User: What surface does this antibody Fv cover on its target, the bacterial small ribosomal subunit protein bS16?

Target: MLRIRLRRMGSNHKPYYRIVVSDSRRTPSGSFVDAIGTYDPRKDPARVNLDVEKALDWMRKGAHPSETVRSLIGKARAAQPGPSVGTLAQAAPVGTAPEQPDPPVEAAT

Starting design: VH: EVQLEESGGGLVTPGGSLRLSCAASGYTDDYPIMSWVRQTPEKRLEWVAFIITQIGFTSYPDTVKGRFTISRDDAKNTLYLQMSSLQSEDTAMYYCTRDDGDTMEYWGRGTTLTVSS VL: QAVVTQESALTTSPGETVTLTCRSSTGAITDSHSVNWVQEKPDHLFTGLIGAIDYRIAGVPVRFSGSLIGGKAALTITGAQTEDEAIYFCALVGSRSTVFGGGTKLTVL

A model of the two together, with the target as the first chain:
């Protein structure tokens, strides 16, 4: 089963996380298939670097995000400017819960 | 075994509205991707909506964006397609589909929408 | 806007190997893409065959296989059967869209 989850990185440095796709049925012992971002919870606000298009693509392929990754995807979608409607300030409501997805990018803007 | 049953099709005049339903039965995954796909009288398939239920993301082609809305009632295990401002080009057989991973594995039998004066 | 192109019709005989193709107007289909194959039989009976280019759905006969050939997605039927007479659609699955080909009518004589 493909999953999207956090993987702790670093050793002697400040710890942070990679956001990775793994397949426990196909990939031996803890390998990951792809890396789609980073998460640093020690920043204020917490820093999320997430490739939303890669995340959507992997979920279209059956990847299941962990609860924490689901929240990070929501934050990354809210922070991304949509395809231009002429405004970059259009964002989803602030929060961690799943929300109404943005309108389809190609037409609504 | 997963079974999908569409309903709510019928005859509508141009500009009208209609809601299609898709009831799912049998075993269901908590995180399906659900879609509505239509087959036109010319036998062409066209995707008209999908929802990634895990994150509530929805997407639509330009041909229906703003007129069609996909939604799901988790309590009833039912997918909906709310259609408004219907035009003759929306005449088709409408199918719901469910993806249990990386395929469009499950299809319903379809429900017919006819938009005619 | 991708246009997905398939052969309109192909004829084969029982026991023969036949290959259907699926091409995208936006460029070569690669292993980073996702392509589904769907079979339509009378009366509007749709059945999924192949997902993610080469993943055979459980219960689909092993004579069906998916692959990439020369920048196209391909569905190969090795040893065609009379019951394989049907219309076959490919679908190019993206992060925000799904685009179907026009379908290939396969006749098995």
């Amino acid at each position: 089963m493909l999953r999207i989850r956090l993987r702790r990185m670093g050793s002697n440095h400040k710890p942070y996380y990679r956001i990775v796709v793994s397949d426990s049925r196909r990939t031996p012992s803890g390998s990951f298939v792809d890396a789609i971002g980073t998460y640093d919870p020690r920043k204020d606000p917490a820093r999320v670097n997430l490739d939303v298009e890669k995340a959507l693509d992997w979920m279209r392929k059956g990847a299941h995000p962990s609860e924490t990754v689901r929240s990070l995807i929501g934050k990354a979608r809210a922070a991304q400017p949509g395809p231009s409607v002429g405004t970059l300030a259009q964002a989803a409501p602030v929060g961690t819960a799943p929300e109404q997805p943005d309108p389809p990018v190609e037409a609504a803007t | 075994e997963v079974q999908l049953e569409e309903s709510g099709g019928g005859l509508v005049t141009p500009g009208g509205s209609l809601r299609l339903s898709c009831a799912a039965s049998g075993y269901t995954d908590d995180y399906p991707i659900m879609s509505w796909v239509r087959q036109t009288p010319e036998k062409r398939l066209e995707w008209v909506a999908f929802i990634i239920t895990q994150i509530g993301f929805t997407s639509y082609p330009d041909t229906v964006k703003g007129r069609f809305t996909i939604s799901r009632d988790d309590a009833k295990n039912t997918l909906y397609l709310q259609m408004s401002s219907l035009q003759s080009e929306d005449t088709a057989m409408y199918y719901c589909t469910r993806d249990d991973g990386d395929t469009m594995e499950y299809w319903g039998r379809g429900t017919t929408l006819t938009v005619s004066s | 806007q991708a246009v997905v192109t398939q052969e309109s019709a192909l004829t084969t005989s029982p026991g023969e190997t036949v290959t259907l193709t699926c091409r995208s107007s936006t460029g070569a289909i690669t292993d980073s893409h996702s392509v589904n194959w769907v079979q339509e039989k009378p009366d509007h009976l749709f059945t999924g065959l192949i997902g993610a280019i080469d993943y055979r759905i459980a219960g689909v006969p092993v004579r069906f296989s998916g692959s990439l050939i020369g920048g196209k997605a391909a569905l190969t039927i090795t040893g065609a059967q009379t019951e394989d007479e049907a219309i076959y659609f490919c679908a190019l699955v993206g992060s925000r869209s799904t685009v179907f080909g026009g379908g290939t009518k396969l006749t098995v004589l």

Advisor: It covers a mostly helical patch where Arg60 and Lys61 lie beside nonpolar Leu56 and Met59 and acidic Glu53 and Asp57. Binder residues carry H: or L: for the heavy or light chain, target residues have no prefix, and numbering is sequential along each chain. All structures and binding effects here are computed rather than measured.

User: Is L:Ser97Glu likely to strengthen binding?

Advisor: No, it is probably neutral, so the starting design remains the incumbent. In CDR-L3, the backbone hydrogen bond to Arg60 gives way to a glancing contact as the pose shifts. Placing an acid near this arginine brings no apparent benefit.

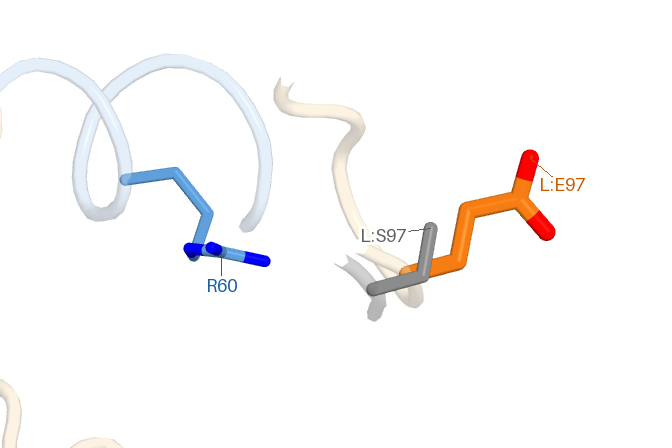
L:Ser97Glu beside Arg60, with the old side chain gray, the new one orange and the target blue. These views use one predicted model apiece and draw its polar contacts as dashes; the description keeps to bonds found in a majority of the models.

User: Would the H:Phe50Gln/L:Ser32His/L:Val93Ala variant bind better or worse than the incumbent?

Advisor: Far worse, by prediction. H:Phe50 and L:Val93 originally pack against Arg60, while L:Ser32 makes a backbone hydrogen bond to Lys61. The variant has no reliable pose. Losing nonpolar support around Arg60 is a plausible cause, but no mutation is isolated.

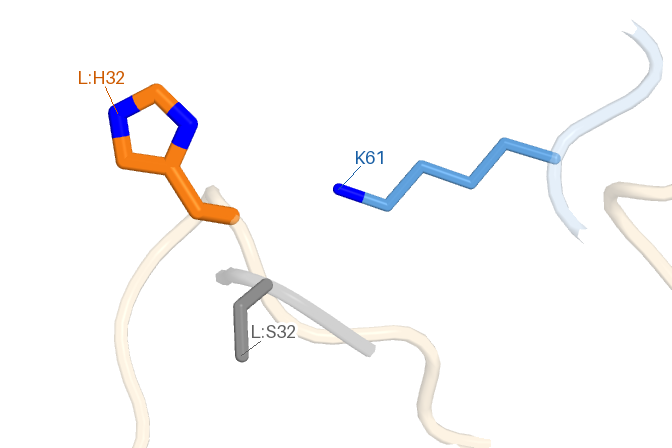
L:Ser32His beside the target's Lys61.

User: Following H:Phe50Arg, how does the binder compare with the incumbent?

Advisor: It is predicted to bind far worse, with no dependable pose. The CDR-H2 ring lying against Arg60 becomes another positive charge, which probably trades packing for repulsion.

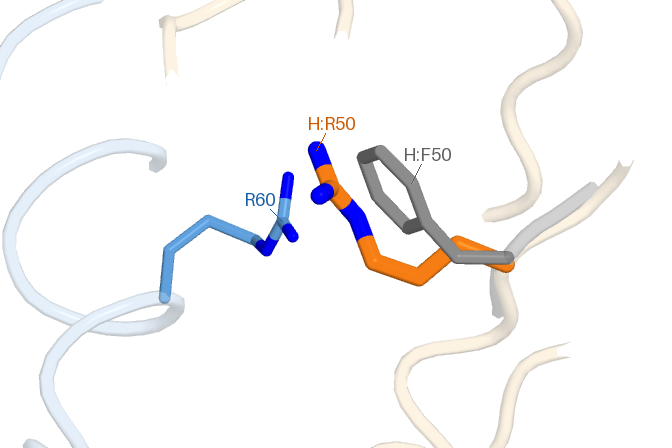
H:Phe50Arg near Arg60, overlaid on the earlier pose.

User: How does H:Phe57Asp/L:Ser95Tyr/L:Ser97Trp change binding?

Advisor: It severely erodes predicted binding. In the incumbent, H:Phe57 rests on Leu56 and Arg77, L:Ser95 meets Glu53, Leu56 and Asp57, and L:Ser97 bonds to Arg60. The variant cannot be placed confidently. Charge beside Leu56 or crowding in CDR-L3 could each be responsible.

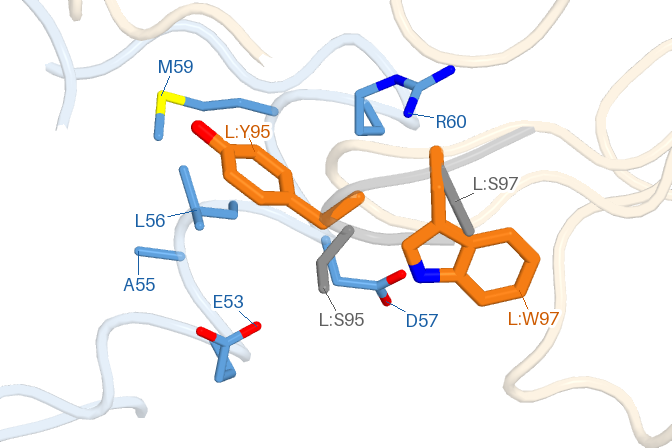
L:Ser95Tyr/L:Ser97Trp on the earlier pose, with Glu53, Leu56, Asp57 and Arg60.

User: Is H:Gly56Asp/L:Ser32Thr likely to strengthen binding?

Advisor: Yes, likely, and this variant becomes the incumbent. H:Asp56 in CDR-H2 grazes Arg77, where glycine has no stable contact, and L:Thr32 keeps the backbone bond to Lys61. The pose shifts, bringing H:Ile55 against Ile73 and taking H:Asp102 off Lys61. Charge attraction or the new packing may help.

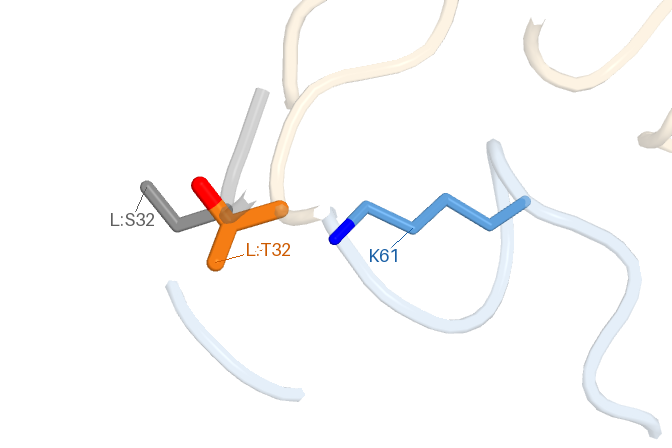
L:Ser32Thr beside the target's Lys61.

User: Would H:Phe50Ile/H:Phe57Tyr/L:Val93Ala bind better or worse?

Advisor: Far worse, the model suggests, and no trustworthy pose emerges. Two side chains flanking Arg60 shrink, and the ring against Leu56 and Arg77 gains a hydroxyl. Nonpolar character alone may not suffice around Arg60, although the three effects cannot be separated.

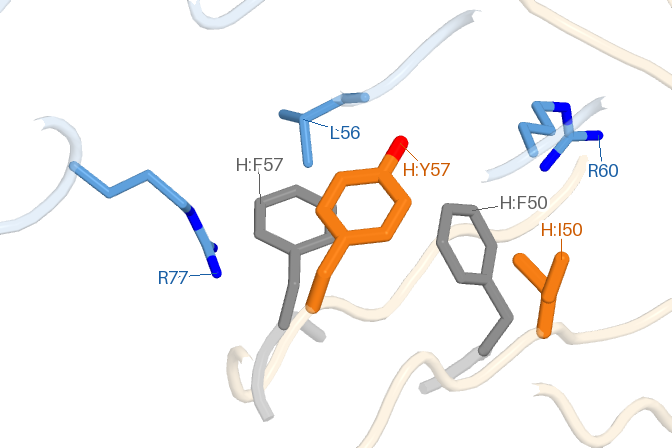
H:Phe57Tyr and H:Phe50Ile with Leu56, Arg60 and Arg77.

User: After L:Ser95Ala, how does the binder compare?

Advisor: It is expected to bind better, and the mutation is kept. This CDR-L3 residue gives up its hydrogen bond to Glu53 but still packs against Leu56 and Asp57. A methyl group may suit Leu56 better, and the hydroxyl's bond may not repay the cost of shedding water.

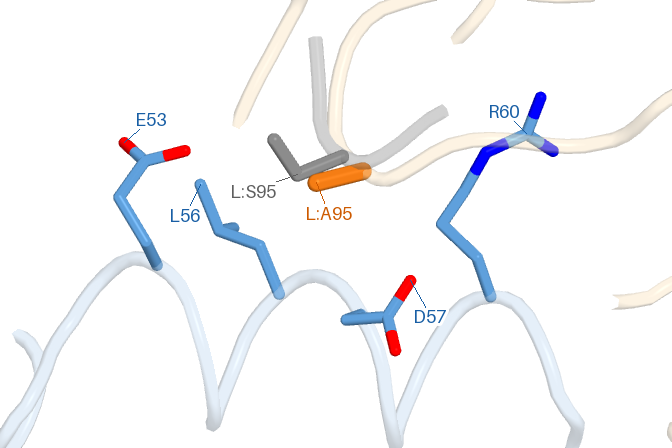
L:Ser95Ala with Glu53, Leu56, Asp57 and Arg60.

User: Briefly, what does H:Glu105Gln do to binding?

Advisor: It boosts predicted binding and joins the incumbent. Neither residue at this CDR-H3 position contacts the target steadily, and H:Gln54 loses its packing against Arg70. The contacts do not explain the gain; removing a negative charge may act indirectly.

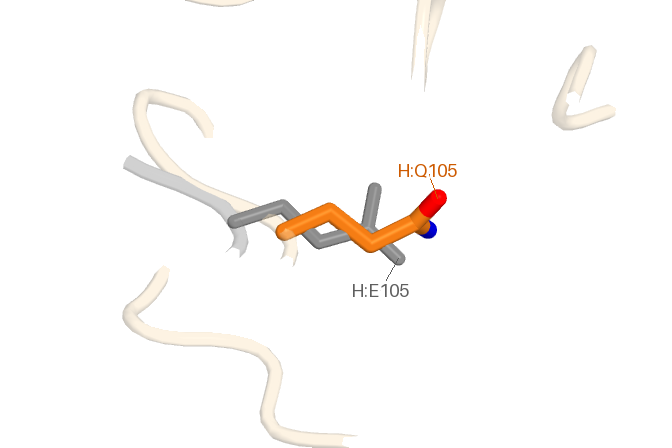
H:Glu105Gln, with no target residue close enough to draw.

User: Is H:Asp56Gly/L:Ala95Ser likely to strengthen binding?

Advisor: No, it probably weakens it, so the incumbent stands. H:Gly56 brushes Thr87 instead of Arg77, L:Ser95 regains the Glu53 hydrogen bond, and L:Asp54 forms a salt bridge with Arg26. Extra polar contacts apparently do not offset undoing the two earlier mutations.

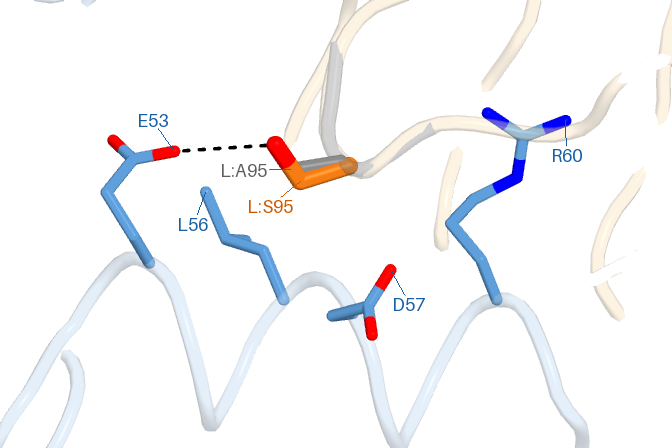
L:Ala95Ser with Glu53, Leu56 and Asp57, the old binder overlaid on the new pose.

User: Would H:Asp102Pro bind better or worse than the incumbent?

Advisor: Better, by prediction, and it carries forward. The CDR-H3 aspartate has no lasting contact in the incumbent, whereas proline lightly touches Arg60, Lys61 and Gly62. Such slight contact suggests that loop stiffening or charge removal may matter more than packing.

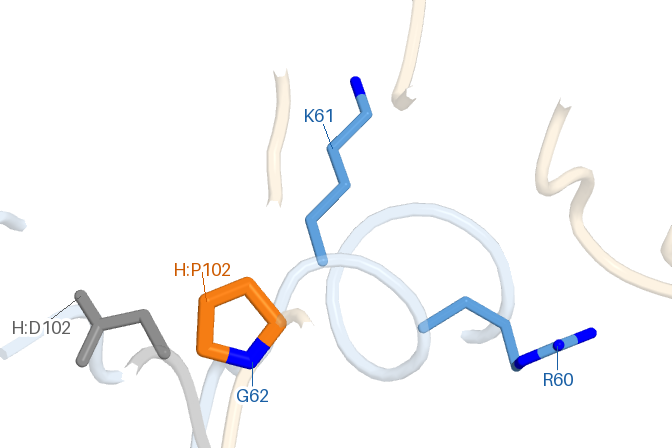
H:Asp102Pro with Arg60, Lys61 and Gly62.

User: Following L:Thr32Ser, how does binding compare?

Advisor: Modelled binding is comparable, and threonine stays. Both residues make the CDR-L1 backbone hydrogen bond to Lys61, so the methyl group seems dispensable. This hints that H:Gly56Asp contributes more to the earlier paired gain.

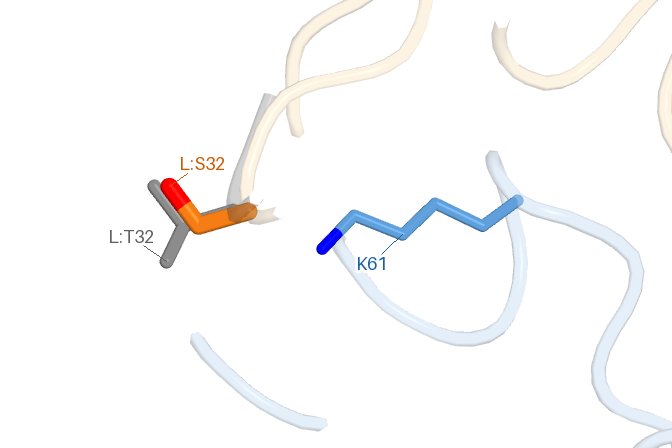
L:Thr32Ser beside the target's Lys61.

User: Explain how H:Ile33Asp/H:Asp56Leu/L:Tyr55Gly changes binding.

Advisor: It erodes predicted binding and is not kept. The pose shifts, and H:Asp33 only grazes Met59, where isoleucine packs against Arg60. H:Leu56 settles against Gln90 instead of brushing Arg77, and L:Gly55 loses a faint CDR-L2 contact with Arg25. Lost Arg60 packing is one possible cause.

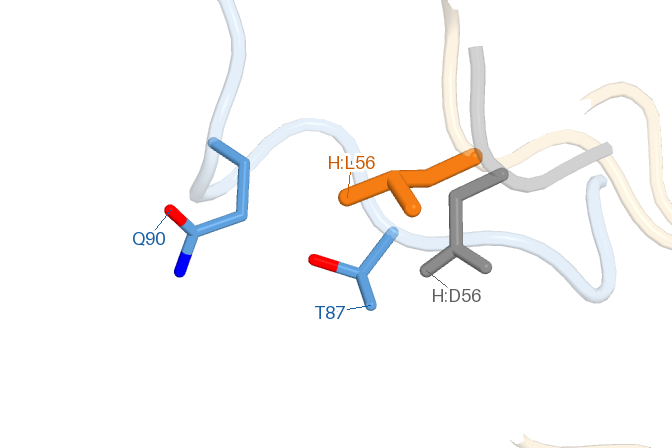
H:Asp56Leu with Thr87 and Gln90.

User: Is L:Ser97Arg likely to strengthen binding?

Advisor: No, it is probably neutral, and serine remains. The hydrogen bond to Arg60 uses the backbone and survives. With glutamate also tolerated, side-chain charge seems to matter little here.

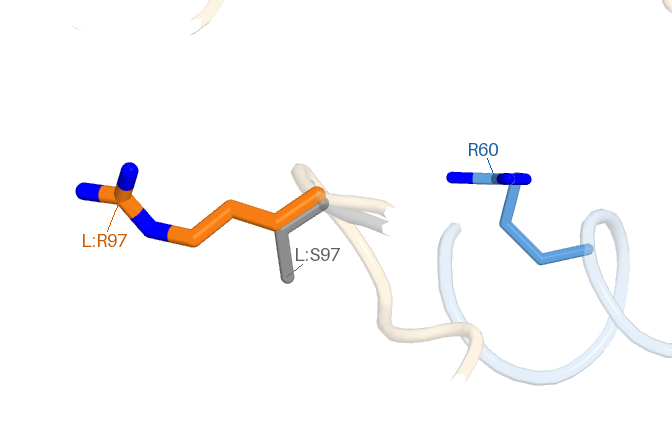
L:Ser97Arg beside the target's Arg60.

User: Would H:Gln54Ile bind better or worse?

Advisor: Neither; the prediction is about the same, leaving the incumbent unchanged. Glutamine in CDR-H2 now packs against Pro65 and Arg70, as does isoleucine. The pose shifts and a backbone hydrogen bond to Arg70 appears, but H:Ile55 loses its Arg70 contact, perhaps cancelling any benefit.

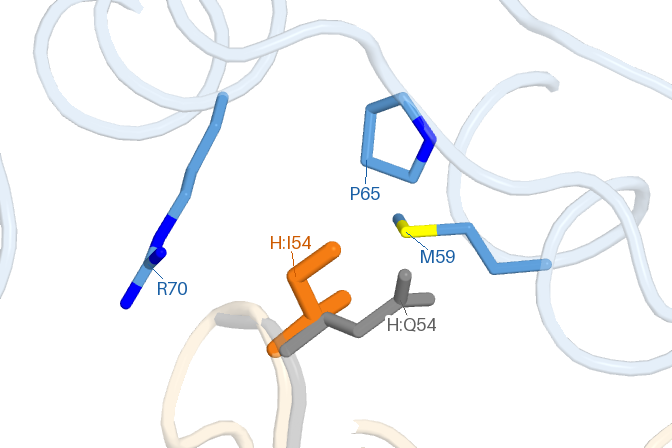
H:Gln54Ile with Met59, Pro65 and Arg70, the old binder overlaid on the new pose.

User: With H:Ile33Gly, how does the binder compare?

Advisor: It is predicted to bind far worse and lacks a reliable pose, so isoleucine stays. Glycine removes the CDR-H1 side chain resting on Arg60, probably leaving a gap and perhaps loosening the loop.

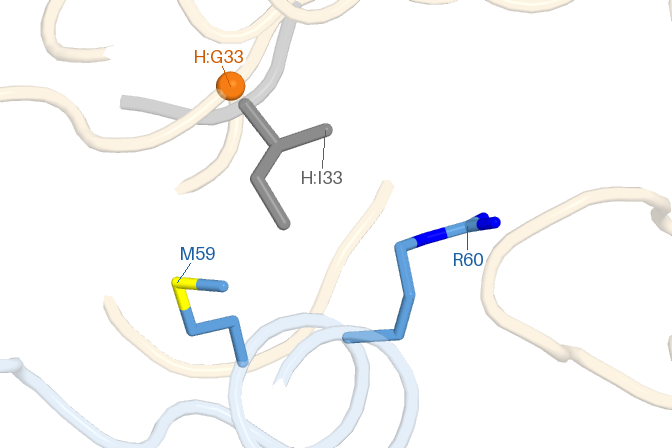
H:Ile33Gly on the earlier pose, with Met59 and Arg60.

User: How does H:Gln54Ile/L:Ser34Asn/L:Val93Leu affect binding?

Advisor: It boosts computed binding, giving a new incumbent. H:Ile54 again adds a backbone bond to Arg70. L:Asn34 in CDR-L1 keeps serine's packing against Lys61 and adds a hydrogen bond to the Arg60 backbone, while L:Leu93 in CDR-L3 holds a larger side chain against Arg60. Since H:Gln54Ile alone appears neutral, the light-chain mutations probably contribute, individually or in combination.

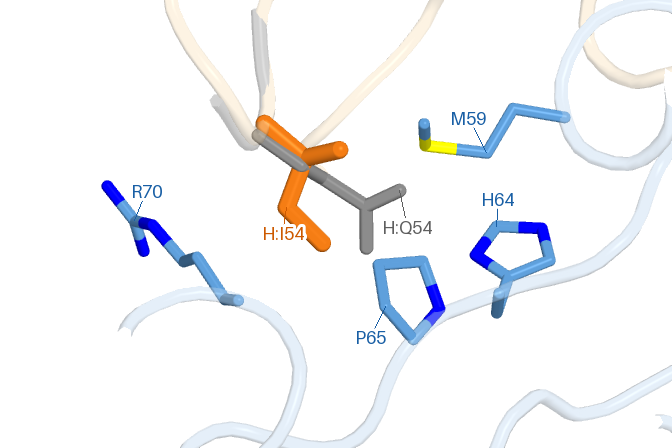
H:Gln54Ile with Met59, His64, Pro65 and Arg70.

User: Is H:Ile54Asn/H:Gln105Glu likely to strengthen binding?

Advisor: No, it probably weakens it, and the incumbent holds. H:Asn54 still meets Pro65 and Arg70 but loses the backbone bond, and H:Ile52 comes away from Arg60. H:Glu105 makes no steady contact, yet reverses an earlier favorable mutation, so either change could be responsible.

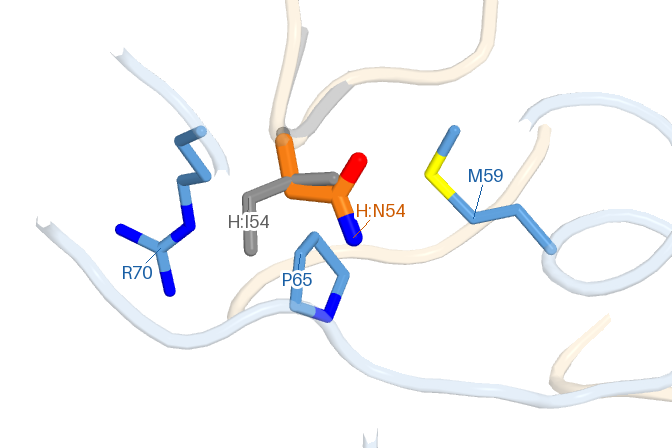
H:Ile54Asn with Met59, Pro65 and Arg70.

User: Which design is best overall?

Advisor: The design carrying H:Gln54Ile/H:Gly56Asp/H:Asp102Pro/H:Glu105Gln and L:Ser32Thr/L:Ser34Asn/L:Val93Leu/L:Ser95Ala is predicted to bind far better than the start, with a confidently modelled interface.

Its sequence: VH: EVQLEESGGGLVTPGGSLRLSCAASGYTDDYPIMSWVRQTPEKRLEWVAFIITIIDFTSYPDTVKGRFTISRDDAKNTLYLQMSSLQSEDTAMYYCTRDDGPTMQYWGRGTTLTVSS VL: QAVVTQESALTTSPGETVTLTCRSSTGAITDTHNVNWVQEKPDHLFTGLIGAIDYRIAGVPVRFSGSLIGGKAALTITGAQTEDEAIYFCALLGARSTVFGGGTKLTVL

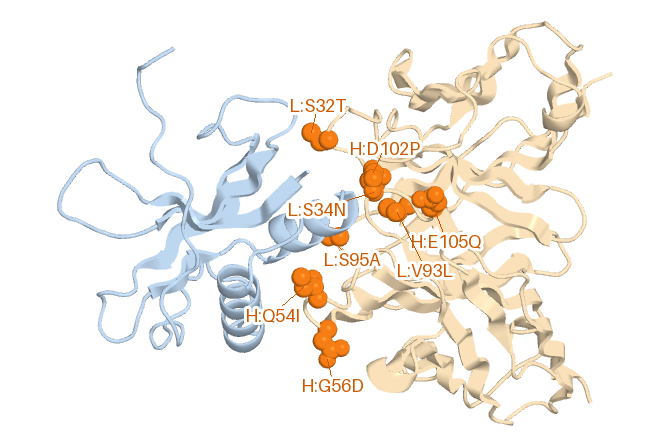
The final complex, with the target pale blue, the binder pale orange and the mutated side chains as orange spheres.

User: What does this target want from a binder?

Advisor: The predictions favor enclosing Arg60 with substantial nonpolar side chains at H:Ile33, H:Phe50, H:Ile52 and L:Leu93, backed by hydrogen bonds from L:Asn34, L:Gly94, L:Ser97 and L:Thr98. Around that center, H:Ile55 covers Met59 and Ile73, aromatic H:Phe57 and small L:Ala95 cover Leu56, and L:Arg96 pairs with Glu53.

They also favor H:Pro102 and H:Gln105 over acids in CDR-H3, and probably H:Asp56 near Arg77. L:Thr32 and L:Ser97, which bond through their backbones, tolerate the substitutions tried. Above all, they argue against shrinking or charging the side chains packed around Arg60: every variant replacing H:Ile33 or H:Phe50 is predicted to bind worse.